Biochemist: How does an antibody hold a surface where acidic and basic side chains crowd together, so that a charge suited to one neighbour may repel the next? That is the problem at this largely helical site on a YdhG-like domain-containing protein.

The target is: MKIDPEILEYNRAQPGEYQQVCDILFREISANLPEAENKIWHAHPVWFLDKNPIVGYSKQKKGIRLMFWSGADFDEDDLSERGKKFKDASIFFTSVKQINVDDLIRWIQKSRDIQWDYKNLVKRKGVLERLK

The starting antibody Fv is: VH: QVELVQSGAEVKKPGESLKISCKGSGYKYANYTLGWVRQAPGKGLEWMGIIQPYDGVARYSPSFQGQVTISADKSISTAYLQWSSLKASDTAMYYCARRSEKLPPNNLDYWGQGTLVTVSS VL: DIALTQPASVSGSPGQSITISCTGTSSDVGGDIFFSWYQQHPGKAPKLMIYEDSKRPSGVSNRFSGSKSGNTASLTISGLQAEDEADYYCSSSPFLRTSAVFGGGTKLTVL

Structure prediction before any mutation:
Amino acid sequence: MKIDPEILEYNRAQPGEYQQVCDILFREISANLPEAENKIWHAHPVWFLDKNPIVGYSKQKKGIRLMFWSGADFDEDDLSERGKKFKDASIFFTSVKQINVDDLIRWIQKSRDIQWDYKNLVKRKGVLERLK
Amino acid sequence: QVELVQSGAEVKKPGESLKISCKGSGYKYANYTLGWVRQAPGKGLEWMGIIQPYDGVARYSPSFQGQVTISADKSISTAYLQWSSLKASDTAMYYCARRSEKLPPNNLDYWGQGTLVTVSS
Amino acid sequence: DIALTQPASVSGSPGQSITISCTGTSSDVGGDIFFSWYQQHPGKAPKLMIYEDSKRPSGVSNRFSGSKSGNTASLTISGLQAEDEADYYCSSSPFLRTSAVFGGGTKLTVL
């Protein structure tokens, strides 16, 4: 699996414990989604399957946001920050103590099985369709 | 209401195989990690390992790696603990327990009633 | 690896308060560990009494309280009653681990 070195730079630039949060998220996503492309996209780390965005994280005011592009359909209560228009769902971390690795692995597996077709969103004039 | 119901007590001889079960109900079974805990007669609690029913992946404590097999069938909300060749030292009470969904992890909020396994010549 | 050390036994009289200690031998990366406490009566499954160091699940009496200082957790039982006589286990997991570690247990006798 090829790692975009800009992701490592992004992680290293985070303040305090946020760096460790990002490093854990990076490690677990890479290990459990090894077939995915990865890059900095819209200023933060993102993983793609067949060019479709799947999961990413970003520093926000509330903490490190872990977002799944199709997470609204995962049936996961802890992915409680939902987008209004699309199918994204997120959780925020402010400390490594908040990361449940079992949950993270399960969410990554769900992200393979449950996908909305974001890669064609513009082509379909903002209409999001189920891919899997 | 959350409930974990385990299979009944077993009396076995060394060398025999055994598979015991733990059926969950009253919750989103596939979303909760389920653990197995051993308690030898007169002894304390020992963590054996866990399973995520969604993907069937088990992880074991070092003391139990290679000693047992943990599995699950999410279609029937049932987890299993399995030995290929029992030893007398496997005599113990075995509990299944559900990990709480709340952060932080590894709180065991609901427990099965236990399955007593007795292995003697 | 984390090892959790508890006293083998404690005792108290009805109405008194007692405290059971639980000391870990190491910390995980990134900060403190969280402790849980379980009560087990003879022949019964354990029951979660305290999680996240000091929180009680619904249905657990406020006579049970938990605290932590560093890597030492404490379970305090106030107003001891005969039914409090049981084994008590502390538990914690190393950060980022999917398994728990249990202390050796403390037998509480109510005299």
């Amino acid at each position: 699996m090829k790692i975009d070195p800009e992701i490592l730079e992004y992680n290293r630039a985070q303040p305090g414990e946020y760096q460790q949060v990002c490093d854990i998220l990076f490690r677990e996503i890479s290990a459990n989604l090894p077939e995915a492309e990865n890059k900095i996209w819209h200023a933060h780390p993102v993983w793609f399957l067949d060019k479709n965005p799947i999961v990413g994280y970003s520093k926000q005011k509330k903490g490190i946001r872990l977002m799944f592009w199709s997470g609204a359909d995962f049936d996961e209560d802890d992915l409680s920050e939902r987008g209004k228009k699309f199918k994204d769902a997120s959780i925020f971390f402010t400390s490594v103590k908040q990361i449940n690795v079992d949950d993270l692995i399960r969410w990554i597996q769900k992200s393979r099985d449950i996908q909305w077709d974001y890669k064609n969103l513009v082509k379909r004039k903002g209409v999001l369709e189920r891919l899997k | 209401q959350v409930e974990l119901v385990q299979s009944g007590a077993e009396v076995k001889k060394p060398g025999e195989s055994l598979k015991i079960s733990c059926k969950g109900s009253g919750y989103k079974y596939a979303n909760y990690t389920l653990g197995w805990v051993r308690q030898a007669p007169g002894k304390g609690l020992e963590w054996m390992g866990i399973i995520q029913p969604y993907d069937g992946v088990a992880r074991y404590s070092p003391s139990f790696q290679g000693q047992v097999t943990i599995s699950a069938d999410k279609s029937i909300s049932t987890a299993y603990l399995q030995w290929s060749s029992l030893k007398a030292s496997d005599t113990a009470m075995y509990y299944c327990a559900r990990r709480s969904e709340k952060l932080p992890p590894n709180n065991l909020d609901y427990w099965g009633q236990g399955t007593l396994v007795t292995v003697s010549s | 690896d984390i090892a959790l050390t508890q006293p083998a036994s404690v005792s108290g009289s009805p109405g008194q308060s007692i405290t059971i200690s639980c000391t870990g031998t190491s910390s995980d990366v990134g900060g403190d560990i969280f402790f849980s406490w379980y009560q087990q009566h003879p022949g019964k499954a354990p029951k979660l009494m305290i999680y996240e160091d000091s929180k009680r699940p619904s249905g657990v009496s406020n006579r049970f309280s938990g605290s932590k200082s560093g890597n030492t957790a404490s379970l305090t039982i106030s107003g001891l009653q005969a039914e409090d006589e049981a084994d008590y286990y502390c538990s914690s997991s190393p950060f980022l681990r999917t398994s728990a570690v249990f202390g050796g247990g403390t037998k509480l006798t109510v005299l």

Structural biologist: Every structure and outcome here is computed, not measured, with each effect resting on how a structure prediction model rates the interface. Numbering is sequential along each chain. Antibody residues are marked heavy or light, and the rest are the target's.

Biochemist: Light Asp32, in CDR-L1, only grazes Lys97. Is light Asp32Glu a better binder, a worse one, or equivalent?

Structural biologist: Equivalent, by prediction. The longer glutamate forms a salt bridge with Lys97, but heavy Arg99 loses its bridge to Asp103, which may offset the gain. The starting design remains our reference, the best so far, on which each variant is built.

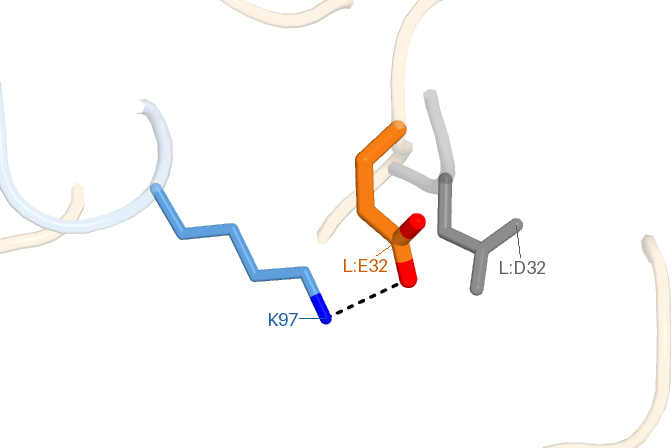
Light Asp32Glu near target Lys97, with the old binder laid onto the new pose, the old side chain gray, the new one orange and target residues blue. In every panel, a dashed line is a polar contact in that particular model; only those that persist from model to model count as bonds in the text.

Biochemist: Heavy Thr33 in CDR-H1 hydrogen-bonds to Asp102. Heavy Tyr54 in CDR-H2 lies against Arg106, Gln109 and Lys110 and hydrogen-bonds to Asp113. Does heavy Thr33Gln/Tyr54Phe improve binding?

Structural biologist: No, it is predicted to be far worse, and the antibody cannot be placed reliably. Phenylalanine lacks the hydroxyl for Asp113, and glutamine may be too long beside Asp102, but either could be responsible.

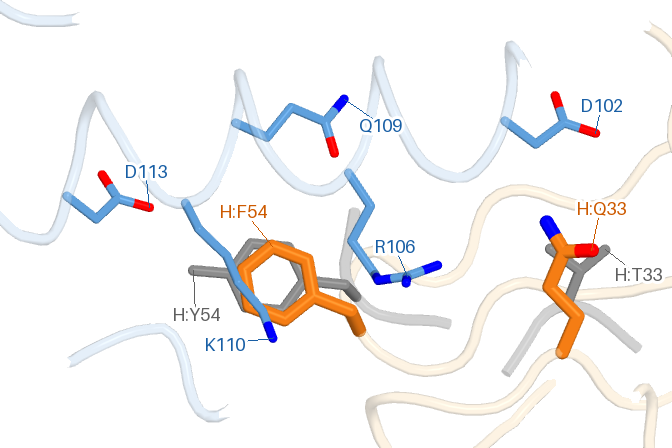
Heavy Thr33Gln/Tyr54Phe with target Asp102, Arg106, Gln109, Lys110 and Asp113.

Biochemist: Heavy Pro53 in CDR-H2 has no lasting target contact, while light Phe95 in CDR-L3 rests on Val96 and Lys97. Which binds more tightly, heavy Pro53Ala/light Phe95Leu or the reference?

Structural biologist: Neither; the predictions look equivalent. Leucine touches the same residues, suggesting that the aromatic ring is dispensable.

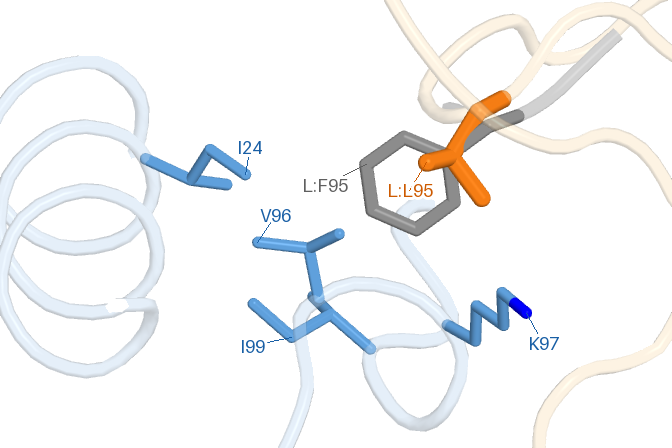
Light Phe95Leu with target Ile24, Val96, Lys97 and Ile99.

Biochemist: Heavy Asn31 in CDR-H1 hydrogen-bonds to Lys110 and the Asp75 backbone, and through its own backbone to Arg106. Heavy Pro104 in CDR-H3 brushes Lys97. How does heavy Asn31Tyr/Pro104Glu rate?

Structural biologist: As a far worse binder in the model, with no trustworthy arrangement to inspect. A bulky ring could disrupt the asparagine's hydrogen bonds, though this pair cannot separate that from losing the proline.

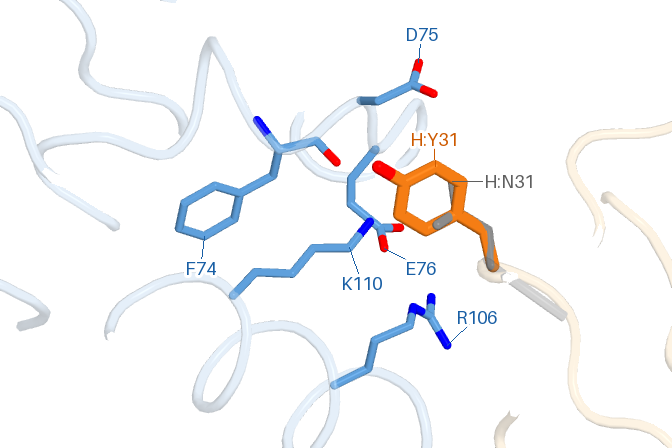
Heavy Asn31Tyr, laid onto the earlier design's pose, near target Asp75, Arg106 and Lys110.

Biochemist: Heavy Asn31Gln/Pro105Lys changes that same asparagine and a CDR-H3 proline resting on Asn100. Does it make a better binder?

Structural biologist: No, predicted binding is far worse, and the pose is uncertain. Glutamine's extra methylene may misplace the amide, while lysine could loosen the loop. Their effects are entangled.

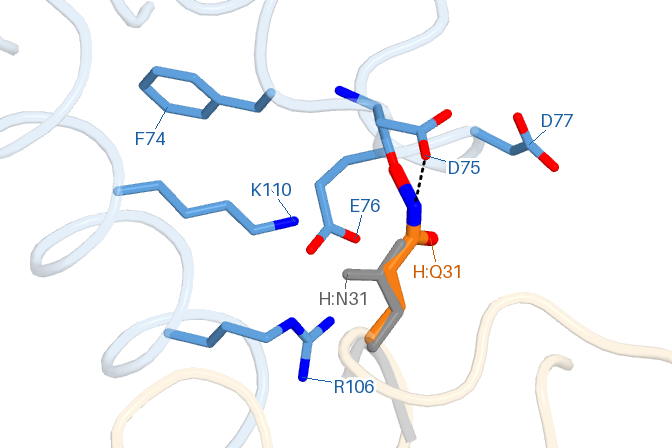
Heavy Asn31Gln with target Asp75, Arg106 and Lys110.

Biochemist: Heavy Glu101 in CDR-H3 sits near the like charges of Asp77 and Asp78. Between heavy Glu101Arg and the reference, which binds more tightly?

Structural biologist: The variant is predicted to, and it becomes the reference. Arginine forms salt bridges with Glu76, Asp78 and Asp103, while heavy Arg99 gives up Asp103. Turning repulsion into attraction at this acidic loop apparently outweighs having the positive Arg106 nearby.

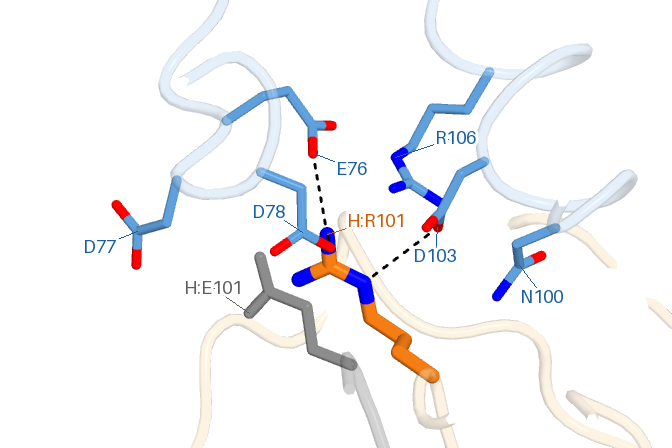
Heavy Glu101Arg with target Glu76, Asp77, Asp78, Asp103 and Arg106.

Biochemist: Heavy Asn31 still links Asp75, Arg106 and Lys110. Evaluate heavy Asn31Tyr alone: better, worse or equivalent?

Structural biologist: Far worse, as modelled. No dependable pose emerges, but this time the substitution is isolated. Tyrosine probably cannot reproduce the small amide's links between the target's loop and helix.

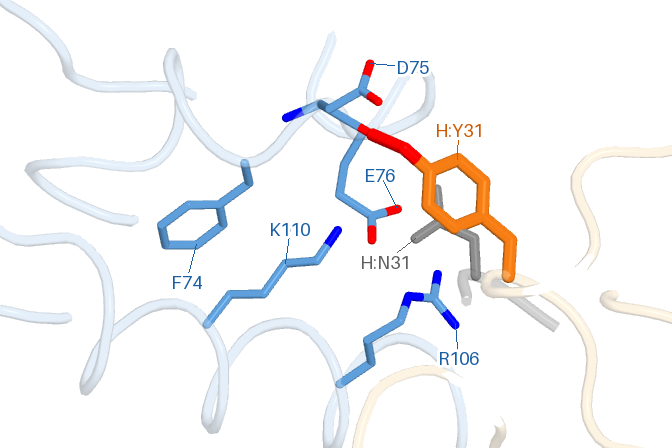
Heavy Asn31Tyr with target Phe74, Asp75, Arg106 and Lys110.

Biochemist: Heavy Pro104 has no consistent target contact in this reference. Does heavy Pro104Ser help?

Structural biologist: No, it is expected to bind less well. Serine makes no regular contact either, yet heavy Thr33 loses its hydrogen bond to Asp102 and heavy Arg101 its bridge to Asp103. Proline's rigid ring may shape CDR-H3 so that other residues meet their partners.

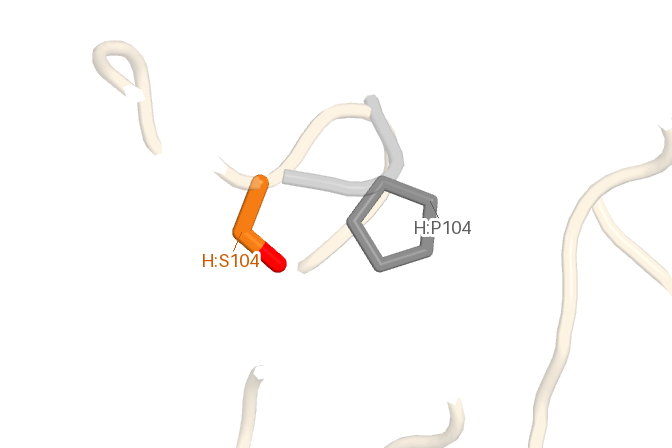
Heavy Pro104Ser, with no target residue close enough to draw.

Biochemist: Heavy Asn31Lys puts a positive charge where asparagine bonds to Asp75, Arg106 and Lys110. Which binds more tightly, variant or reference?

Structural biologist: The reference, by a wide predicted margin. The variant has no convincing pose. Although acidic residues are near, lysine cannot accept a hydrogen bond from Lys110 and may be repelled by it. Like tyrosine and glutamine, it may also simply be too large.

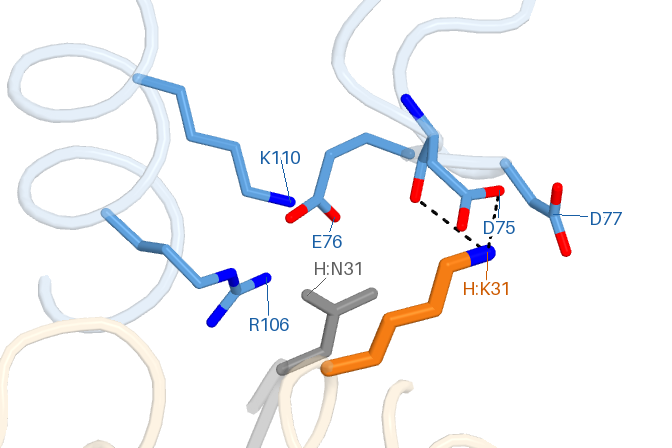
Heavy Asn31Lys with target Asp75, Asp77, Arg106 and Lys110.

Biochemist: Heavy Leu103 in CDR-H3 contacts Lys97, Gln98 and Asn100, and light Phe95 now rests on Val96. What is the verdict on heavy Leu103Val/light Phe95Leu?

Structural biologist: A better predicted binder, and both substitutions carry forward. Valine keeps Gln98 and Asn100, the new leucine covers Val96 and Lys97, and heavy Pro105 gains contact with Asp102. Smaller side chains may let the loops settle more snugly, but neither substitution appears alone, so neither takes the credit.

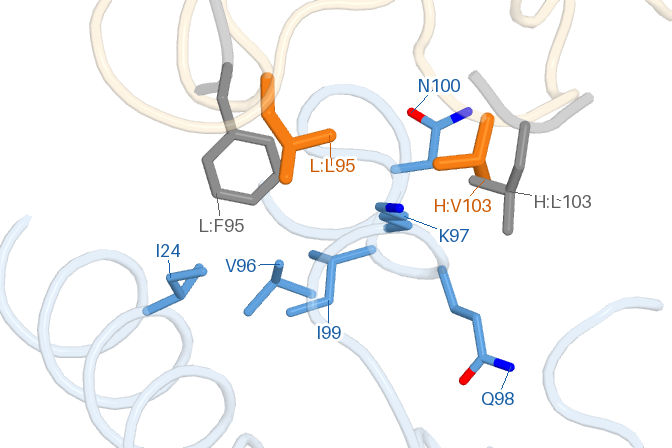
Heavy Leu103Val/light Phe95Leu with target Val96, Lys97, Gln98 and Asn100.

Biochemist: Heavy Thr33 both touches and hydrogen-bonds to Asp102, while heavy Leu108 in CDR-H3 has no persistent target contact. Does heavy Thr33Val/Leu108Phe bind better?

Structural biologist: Yes, according to the prediction, and it is the new reference. Valine, similar in shape to threonine, stays against Asp102 without the hydrogen bond. Heavy Gln52 gains packing against Arg106, and light Leu96 against Ile99. The phenylalanine still makes no steady contact but might adjust the antibody internally; the contributions cannot be separated.

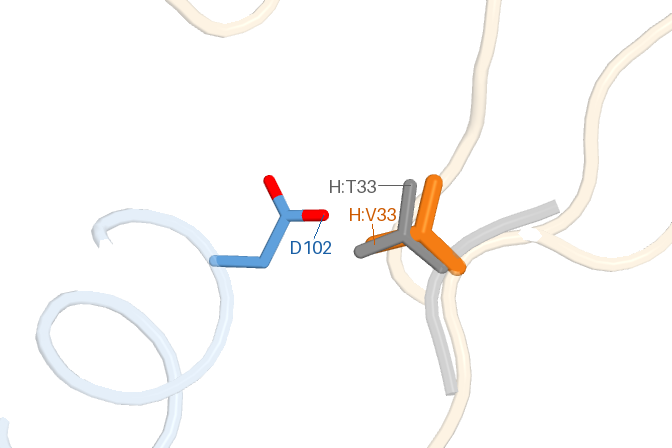
Heavy Thr33Val beside target Asp102.

Biochemist: Heavy Pro105 lies against Asn100 and Asp102, and light Asp32 now forms a salt bridge with Lys97. Compare heavy Pro105Gly/light Asp32Glu with the reference: which holds more tightly?

Structural biologist: The reference does, in the model. Glutamate keeps the bridge, but glycine loses the proline's contacts, and heavy Arg101 loses a backbone hydrogen bond to Asn100. A more flexible, less well packed CDR-H3 is a plausible cause, though the glycine is not isolated.

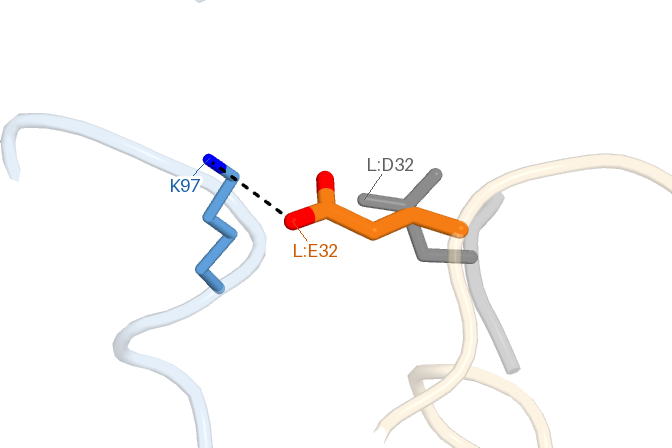
Light Asp32Glu beside target Lys97.

Biochemist: Heavy Val103 sits against Gln98 and Asn100. Is heavy Val103Gly better, worse or equivalent?

Structural biologist: Worse, by prediction. Glycine only skims Asn100, and heavy Asp55 loses its packing against Gln109. Removing the side chain probably costs both contact surface and backbone restraint.

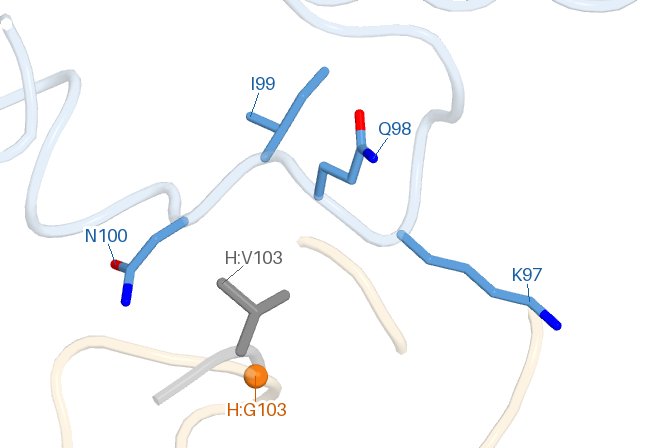
Heavy Val103Gly with target Gln98 and Asn100.

Biochemist: Light Gly31 in CDR-L1 has no stable contact with the target. Does light Gly31Tyr improve the binder?

Structural biologist: No, computed binding is about the same, so glycine stays. The ring does lie against Ile24 and Val96, and the contacts do not explain why that brings no benefit.

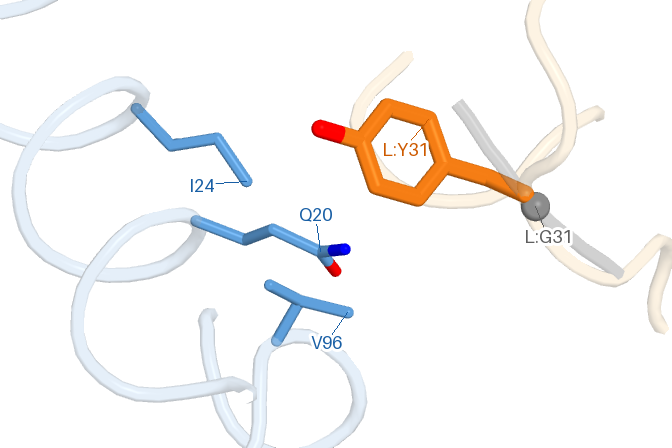
Light Gly31Tyr with target Gln20, Ile24 and Val96.

Biochemist: Heavy Arg99 in CDR-H3 now forms a salt bridge with Asp102, and light Leu95 leans on Lys97. Which is tighter, heavy Arg99Leu/light Leu95Ile or the reference?

Structural biologist: The prediction favors the reference. The new leucine hardly reaches Asp102, and the isoleucine leaves Lys97 and merely grazes Ile99. Lost charge pairing and poorer CDR-L3 packing could both contribute.

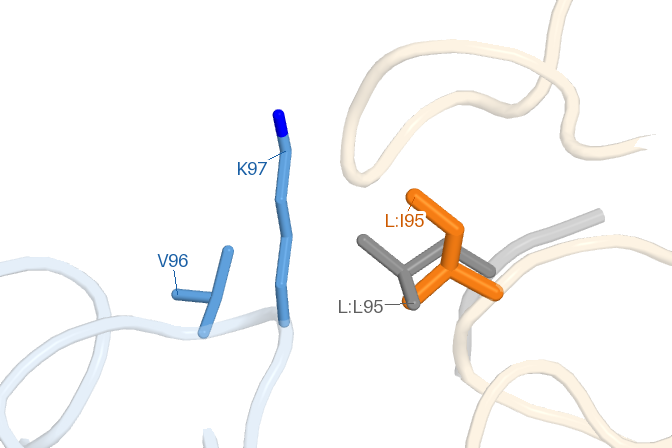
Light Leu95Ile with target Val96 and Lys97.

Biochemist: Heavy Asp55Ser/Arg99Gln replaces a CDR-H2 aspartate lying against Gln109 and that same arginine paired with Asp102. How does it fare?

Structural biologist: It is modelled as a worse binder. Both new side chains make only glancing contact. Heavy Arg59 picks up a salt bridge to Asp102, apparently without making up the loss. This again suggests that heavy Arg99 matters, although it never changes alone.

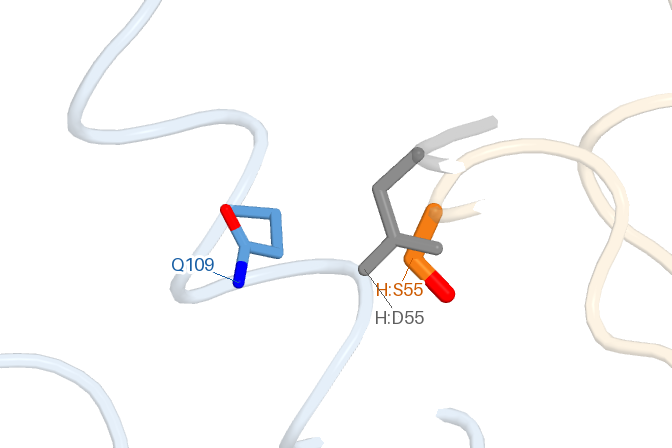
Heavy Asp55Ser beside target Gln109.

Biochemist: With heavy Val103 against Gln98 and Asn100, and light Asp32 paired with Lys97, does heavy Val103Ser/light Asp32Glu make a better binder?

Structural biologist: No, it is predicted to be about the same. Serine just brushes Lys97, and glutamate finds no steady partner. New hydrogen bonds, from heavy Gln52 to Arg106 and heavy Asn106 to Asp102, may compensate. Serine may also restrain the loop more than glycine does, so valine's packing need not be essential.

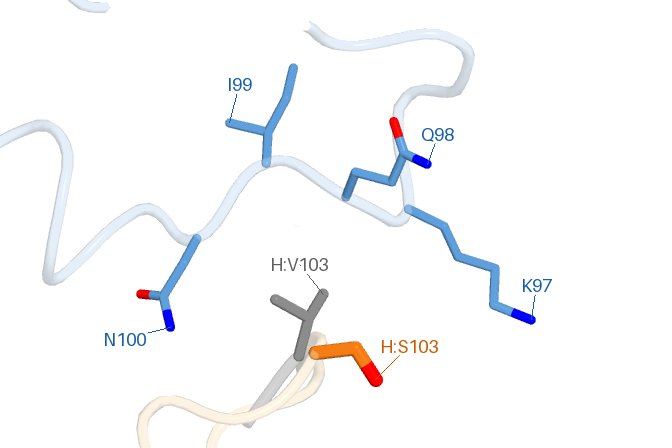
Heavy Val103Ser with target Lys97, Gln98 and Asn100.

Biochemist: Which design is best overall?

Structural biologist: The one carrying heavy Thr33Val/Glu101Arg/Leu103Val/Leu108Phe and light Phe95Leu. It is predicted to bind far better than the start, with a confidently modelled interface.

Its sequence is: VH: QVELVQSGAEVKKPGESLKISCKGSGYKYANYVLGWVRQAPGKGLEWMGIIQPYDGVARYSPSFQGQVTISADKSISTAYLQWSSLKASDTAMYYCARRSRKVPPNNFDYWGQGTLVTVSS VL: DIALTQPASVSGSPGQSITISCTGTSSDVGGDIFFSWYQQHPGKAPKLMIYEDSKRPSGVSNRFSGSKSGNTASLTISGLQAEDEADYYCSSSPLLRTSAVFGGGTKLTVL

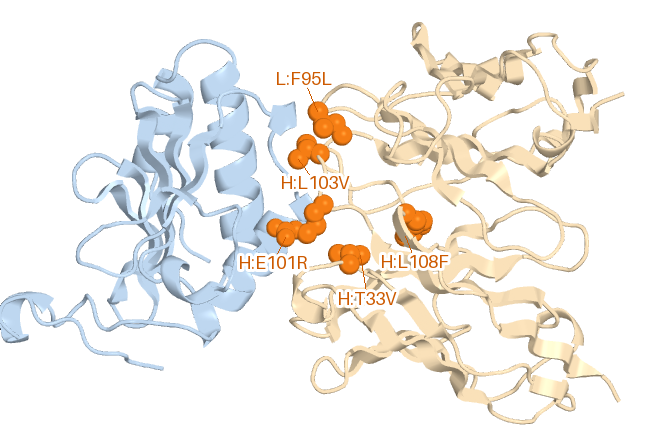
The whole final complex, with the target pale blue, the binder pale orange and side chains that differ from the start as orange spheres.

Biochemist: So what does this target want from a binder?

Structural biologist: The predictions favor positive charges facing its acidic residues. The clearest case is arginine at heavy 101, reaching Glu76, Asp78 and Asp103. Heavy Arg99 also pairs with Asp102, and heavy Lys28 with Asp75 and Asp77. Where the acidic loop meets Arg106 and Lys110, they favor the small, neutral amide of heavy Asn31, with heavy Tyr54 lying along the helix and bonding to Asp113.

For packing, they favor valine at heavy 33 together with phenylalanine at heavy 108, and valine at heavy 103 together with leucine at light 95. Light Leu96 covers the hydrophobic Ile24, Ile99 and Val101, and the prolines at heavy 104 and 105 seem worth keeping for loop shape. Larger side chains at light 31 and 32 show no predicted gain. The predictions argue against an acid at heavy 101, larger residues at heavy 31, and substitutions likely to slacken CDR-H3, such as glycine at heavy 103 or serine at heavy 104.